# Side-chain replacements in a minibinder for orotate phosphoribosyltransferase

The target was a bacterial orotate phosphoribosyltransferase.

Target sequence: MYGHFVLSSGMHSDAYFQCAKVLQYPKYLSLFADILSSHFADLSIDKVISPAIGGIVLGTEVGRQLNKRTIFSERVDGEMQLRRGFEIKPGEKILIIEDVLSTGGSIKEVSELIYQHKGNIVGIGIIVDRSIVPVHLHDNFFAITKQTAKIFDKNNIPDHIKDIPAIKPGSNIIASNTV

Starting binder sequence: MRWVIVEYSEKTLYKIADAMIEYRKAGGKGTKTKEKLARAVIKAVREDNPEIPAEDLLVVIKDGKVTVYRRQ

Folding the sequences together gives this model.
Amino acid sequence: MYGHFVLSSGMHSDAYFQCAKVLQYPKYLSLFADILSSHFADLSIDKVISPAIGGIVLGTEVGRQLNKRTIFSERVDGEMQLRRGFEIKPGEKILIIEDVLSTGGSIKEVSELIYQHKGNIVGIGIIVDRSIVPVHLHDNFFAITKQTAKIFDKNNIPDHIKDIPAIKPGSNIIASNTV
Amino acid sequence: MRWVIVEYSEKTLYKIADAMIEYRKAGGKGTKTKEKLARAVIKAVREDNPEIPAEDLLVVIKDGKVTVYRRQ
């Protein structure tokens, strides 16, 4: 899928890759979650956390397969938070699950949230690594596959996407410049 | 000689996922099952990238990971 997307960093991209469509199928959800849960199976894990919304479905299935409680963080007024009475207690061993990694911003924010609550991150698991700049998020980091995306500065947008209305990922997507 | 991550569509991810399911059903180990998975992945990637010869693609299968590289 091609389009014009505005990322949380303010950078622009000619492609948006989301796992939500593939994860609607139970066989693929189970596959990816089984790979992730199997990779981390030898760790002591108390809880799984995912950033909302994109990570919730995958994180829930990973938690189900590990038989661990699963929570999610969500952004409120630009700030990543625990809501709904979710808690992280000091010393809890937390596995972070996300579907797609781009800049790593959401995982960094979730990591800080966990540290503020005195939790311990034991691993980070994702399906698709789309990062362009190497980012160290945790020593125990696992991605099922890697794929690159092209990212453009707002001042250097290529002509083939210039006239496509810019949207934030995860909202309604307008795929045509004739809208 | 240089190997870079290949770009592919969401449709190709479905095909890779199907091939990974079959690989795991077959035991998820051993040279023959890995070769079968790699051939299926190469076929799927070439449907998106028909200009790339099969010999210019490398599939790395390790610990549940599947990564596809292209020779430059």

Every structure described here, and every gain, loss or absence of change, was estimated by computation rather than measured.

## The binder's first strand and helix

The first step made the replacement Ile5Val in the binder's first strand. The starting design had no reliable placement on the target, so the partners of Ile5 were unknown. The modelled interaction stayed about the same, and isoleucine was retained. With a side chain one carbon smaller, the placement remained uncertain.

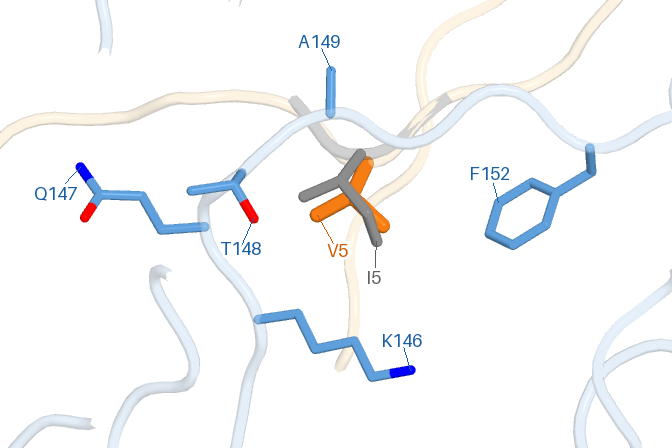
Ile5Val near target Lys146, Gln147 and Thr148, with the old binder laid onto the new pose, the old side chain gray, the new one orange and target residues blue. Here and below, any dashes link polar atoms that lie close in one sampled model; the text follows the consensus of the predictions, so the two can differ.

Leu13Tyr put an aromatic ring in the binder's first helix, at another position whose contacts could not be assigned. It made no appreciable difference to the modelled interaction and was dropped. The binder still lacked a dependable pose from which to read a reason.

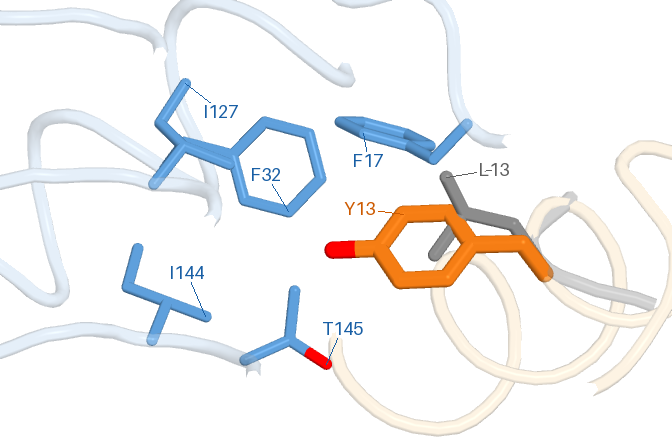
Leu13Tyr with target Phe17, Phe32 and Ile127, the old binder overlaid on the new pose.

Leu13Phe exchanged the same leucine for a ring without a hydroxyl. The modelled interaction became stronger, and this variant became the best design so far. The binder now had a defined pose, with Phe13 against target Val22 and Phe32. This nonpolar patch probably rewarded a broader surface than leucine offered, while tyrosine's hydroxyl may have been costly to bury.

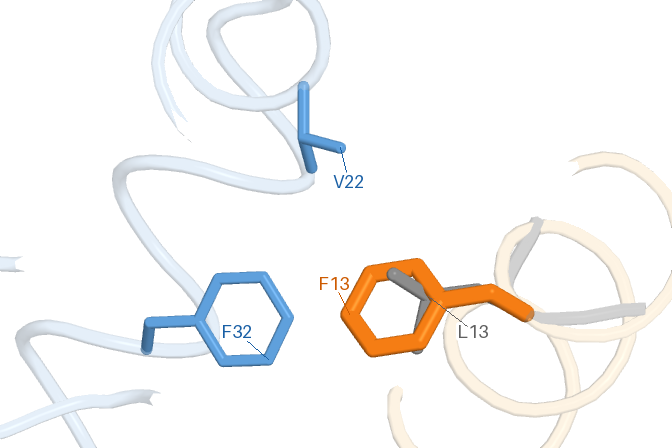
Leu13Phe with target Val22 and Phe32, the old binder overlaid on the new pose.

## The loops and the third strand

The next step combined Glu7Asn and Asp63Gln, both in binder loops. Glu7 had grazed target Gln147 and Thr148, and Asp63 had rested on target Phe142. The modelled interaction grew much stronger, and both replacements were carried forward. In a shifted pose, Asn7 lay against Thr148, while Gln63 only brushed target Ile35 and Phe142. A shorter, neutral side chain may have fitted better beside Thr148, but this step alone could not apportion the credit.

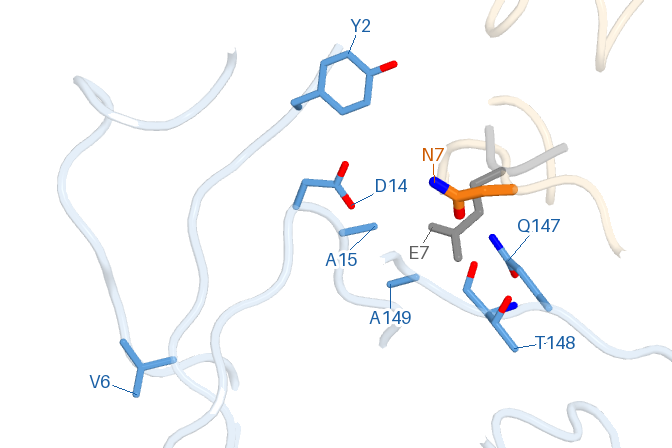
Glu7Asn with target residues including Gln147, Thr148 and Ala149.

Lys65Arg altered the binder's third strand, where lysine had lain along target Phe142, Ala143 and Ile144. The strength of the modelled interaction was essentially unchanged, so lysine stayed. Arginine touched only Phe142, which suggested that lysine's additional contacts brought little net benefit.

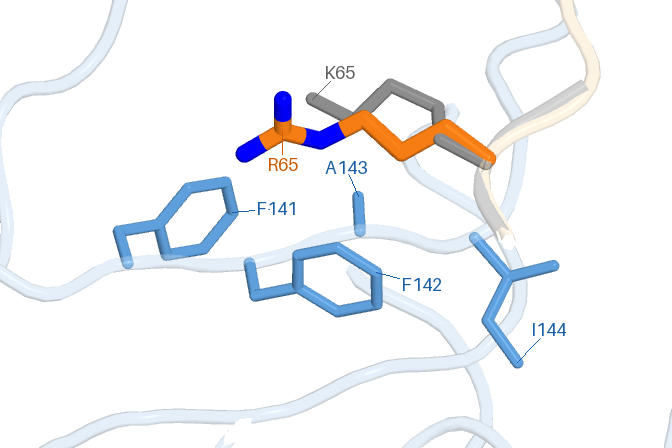
Lys65Arg beside target residues Phe141 to Ile144.

Lys65Gly and Val66Ala were then made together. Binder Lys65 had the contacts just described, while the backbone of Val66 had hydrogen-bonded to the backbone of target Ile144 and to Thr145. The pair left the modelled interaction about where it was and was not adopted. Ala66 preserved those bonds, and Gly65 lightly touched target Ile35, Phe142 and Ile144. Elsewhere, binder Ile5 met target Thr148, binder Gln63 settled on Phe142, and binder Arg24 hydrogen-bonded to target Ser38. The replacements could have been individually neutral or could have offset each other.

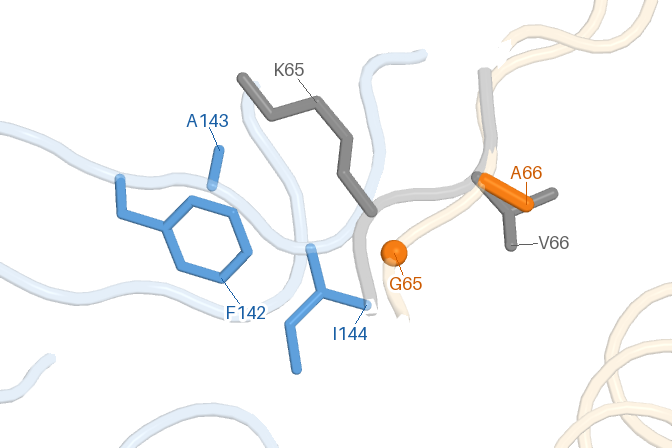
Lys65Gly and Val66Ala beside target Phe142, Ala143 and Ile144.

Another step paired the loop replacements Tyr8Thr and Gln63Met. Binder Tyr8 had leaned on target Gln147 and hydrogen-bonded to it through its own backbone, while Gln63 had skimmed target Ile35 and Phe142. A much weaker modelled interaction resulted, and both were discarded. The pose shifted, leaving Thr8 hydrogen-bonded to Gln147 and Met63 in marginal contact with Phe142. Lost aromatic packing, lost polarity at position 63, or both might have been responsible.

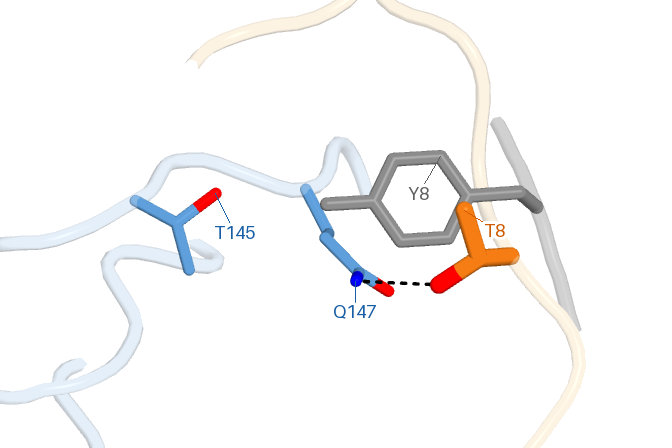
Tyr8Thr with target Thr145 and Gln147.

Lys65Gly was next made alone, removing the side chain that had run along target Phe142, Ala143 and Ile144. This strengthened the modelled interaction, and glycine joined the best design so far. Gly65 itself made only glancing contacts, but binder Arg24 gained packing against target Leu31 and a hydrogen bond to Ser38, and binder Gln63 settled on Phe142. Removing bulk probably let the neighbouring surfaces fit more closely. By comparison, Val66Ala appeared to have cancelled this benefit earlier, perhaps because alanine favors a strand conformation less than valine does.

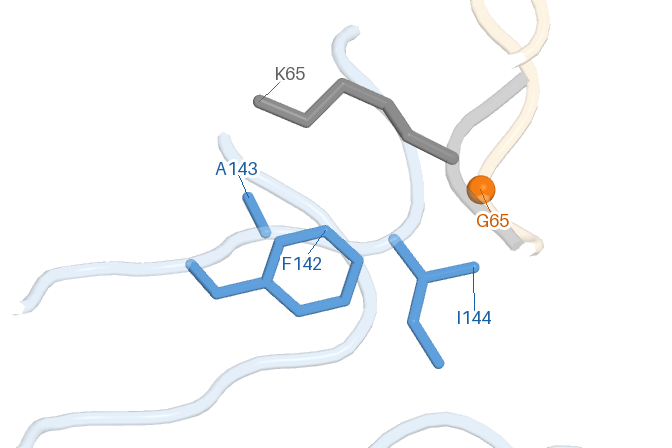
Lys65Gly beside target Phe142, Ala143 and Ile144.

## The helix facing target Tyr28

Ala17Phe enlarged a residue of the binder's first helix that had sat against target Tyr28. The modelled interaction held roughly steady, and alanine was kept. The new ring reached target Val22, Tyr28 and Phe32, and binder Thr67 gained packing with target Lys146. However, binder Phe13 left Val22 and Phe32 for target Gln147. One ring seemed simply to have displaced another from the same patch.

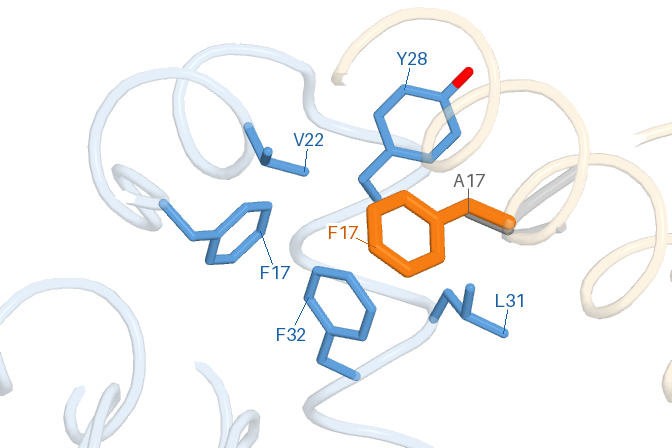
Ala17Phe in the binder among target Phe17, Val22, Tyr28, Leu31 and Phe32.

Asp18Val changed the adjacent binder residue, which had formed a salt bridge with target Lys27 and had both packed against and hydrogen-bonded to Tyr28. The modelled interaction weakened sharply, so aspartate remained. The binder shifted, and Val18 scarcely reached Tyr28. Valine's side chain offers neither a charge nor a hydrogen-bond acceptor, so the replacement probably removed a polar anchor for the helix.

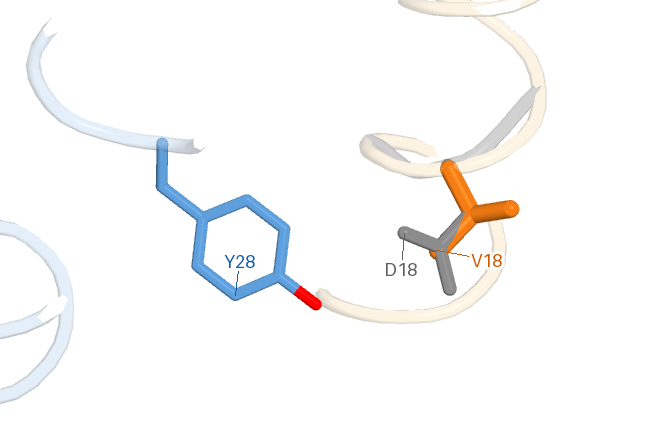
Asp18Val with target Tyr28, the old binder overlaid on the new pose.

## Along the target loop from Phe142 to Thr148

Gln63Asp returned a binder loop position to its starting residue. Glutamine had been resting against target His39 and Phe142. The modelled interaction came out stronger, and the replacement was carried forward. Asp63 kept the Phe142 contact and hydrogen-bonded to His39, plausibly because its short carboxylate side chain was well placed to accept a bond from the histidine ring. This also pointed to Glu7Asn as the source of the earlier paired gain, although position 65 had changed in between.

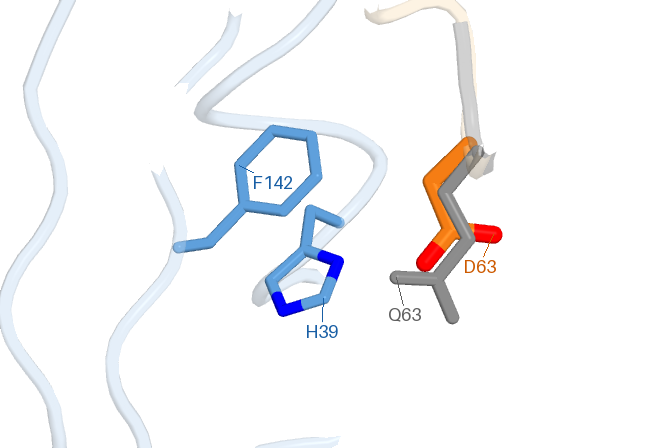
Gln63Asp with target His39 and Phe142.

Val66Glu introduced a charge into the third strand, where the valine's backbone had bonded to target Ile144 and Thr145. The modelled interaction became far weaker, and the variant was set aside. The binder adopted a different pose in which Glu66 had no persistent target contact. Although the original bonds came from the backbone, they apparently depended on a compatible side chain: nonpolar valine and alanine supported them, whereas glutamate did not.

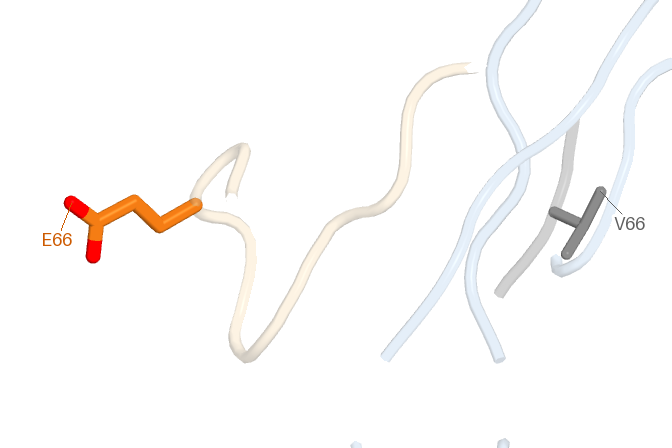
Val66Glu, with the old binder overlaid on the new pose and no target residue near enough to draw.

Ile5Pro and Thr67Ser changed the first and third strands together. Binder Ile5 had packed against target Lys146 and Gln147, and binder Thr67 had hydrogen-bonded to the Lys146 backbone. No clear change in the modelled interaction followed, and neither was kept. Pro5 touched the same residues plus target Thr148, Ser67 preserved the bond, and binder Arg24 lost its packing with target Asp34. The hydroxyl shared by serine and threonine probably explained the surviving bond.

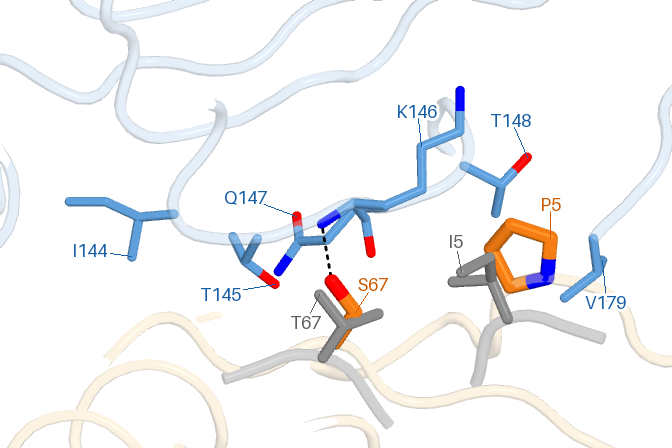
Ile5Pro and Thr67Ser along target residues Ile144 to Thr148.

Ile5Ser placed a small polar residue where isoleucine had met target Lys146 and Gln147. The modelled interaction was about as strong as before, and isoleucine stayed. Ser5 touched Lys146 and hydrogen-bonded to both the backbone and side chain of target Thr148, while binder Asp48 gained contact with target Met1. The new bonds may only have repaid the lost packing and the cost of displacing water.

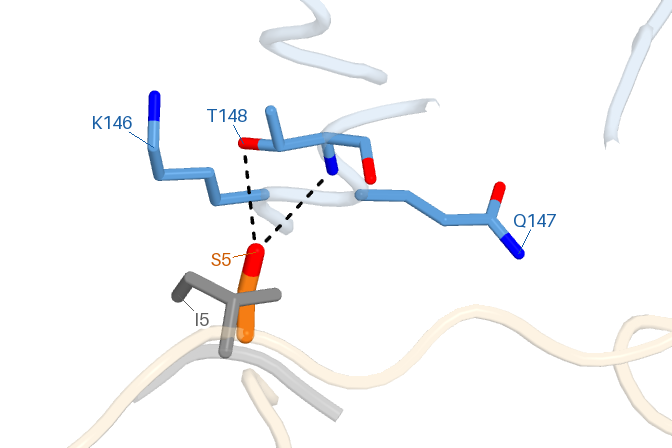
Ile5Ser with target Lys146, Gln147 and Thr148.

Tyr8Ser removed the binder loop's ring from its place against target Gln147. The effect on the modelled interaction was negligible, so tyrosine was retained. Ser8 just grazed Gln147, and binder Arg24 no longer packed against target Asp34. The ring thus seemed dispensable. The earlier loss with Tyr8Thr and Gln63Met more likely reflected methionine or threonine's branched shape, though neither was tested alone.

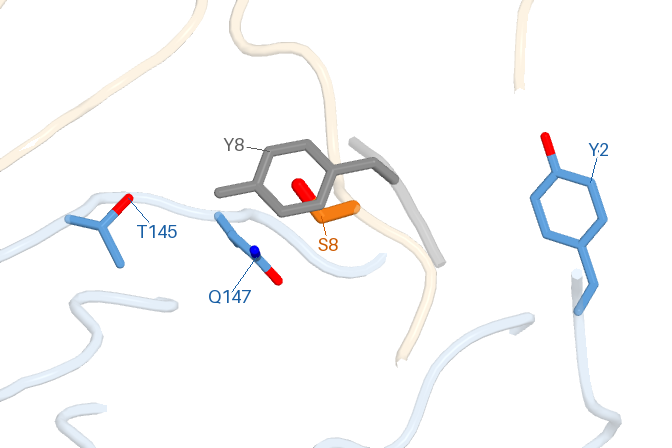
Tyr8Ser with target Tyr2, Thr145 and Gln147.

Gly65Phe put a ring in the third strand, where glycine had lightly touched target Ile35, Phe142 and Ile144. It made the modelled interaction much weaker and was rejected. Phe65 packed against target Phe32 and Ile144, but the pose shifted and binder Arg24 lost its packing with target Leu31, Asp34 and Ile35. The rigid ring probably acted as a wedge in a space that flexible lysine and arginine had crowded less severely.

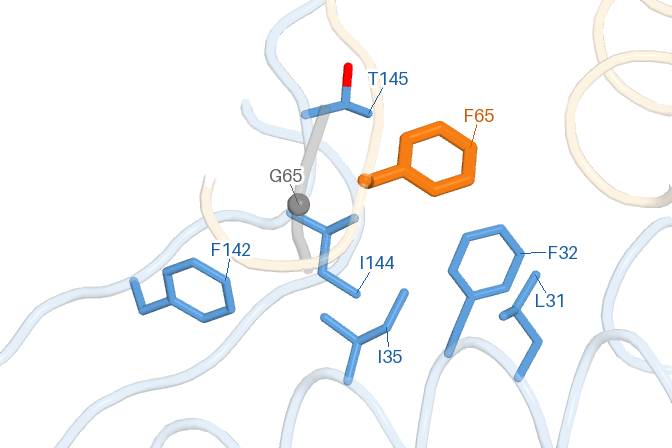
Gly65Phe among target Leu31, Phe32, Ile35, Phe142 and Ile144.

## The helix near target Lys21

Glu10Gln neutralized a residue in the binder's first helix that had touched target Met1 and formed a salt bridge with Lys21. The modelled interaction remained comparable, and glutamate was kept. Gln10 instead lay against target Phe17 and Gln18 and hydrogen-bonded to the Gln18 backbone, while binder Arg24 lost packing with target Asp34. The new contacts may have compensated for the missing ones.

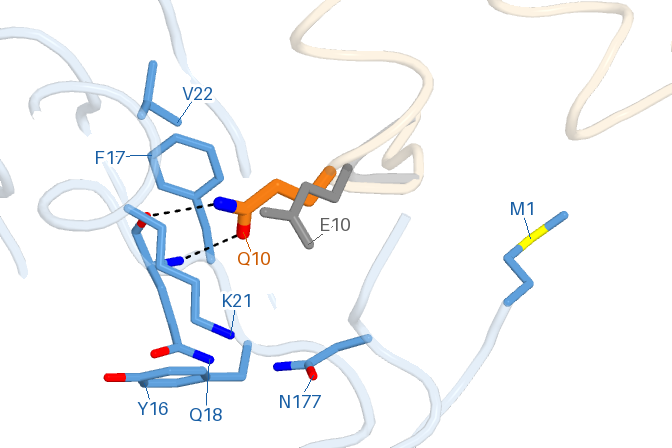
Glu10Gln with target residues including Met1, Phe17, Gln18 and Lys21.

## The interface as a whole

The best design overall carried Glu7Asn, Leu13Phe and Lys65Gly, with aspartate again at position 63. Its modelled interaction was far stronger than that of the starting design, and its interface was predicted with confidence.

Final binder sequence: MRWVIVNYSEKTFYKIADAMIEYRKAGGKGTKTKEKLARAVIKAVREDNPEIPAEDLLVVIKDGGVTVYRRQ

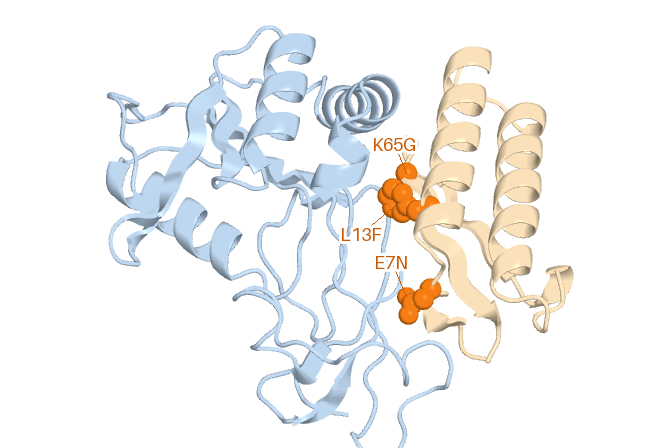
The final complex, with the target pale blue, the binder pale orange and side chains that differ from the start shown as orange spheres.

The predictions favored a binder helix that combined nonpolar packing with polar anchors. Phenylalanine, rather than leucine or tyrosine, suited position 13, against target Phe17, Val22, Phe32 and Val128. Aspartate suited position 18, beside target Lys27 and Tyr28. Binder Tyr14, Met20 and Ile21 extended the packing, and Arg24 bonded to target Asp34 and Ser38, although these positions were never varied.

Along the target loop, the predictions favored glycine at binder position 65 and valine at 66, whose backbone paired with target Ile144. Short polar residues were preferred on either side: aspartate at 63, facing target His39, and probably asparagine at 7, facing target Thr148. Binder positions 5, 8, 10, 17 and 67 tolerated some variation without benefit. The changes most clearly disfavored were a bulky ring at 65, a negative charge at 66, valine in place of the aspartate at 18, and the combination of Thr8 with Met63.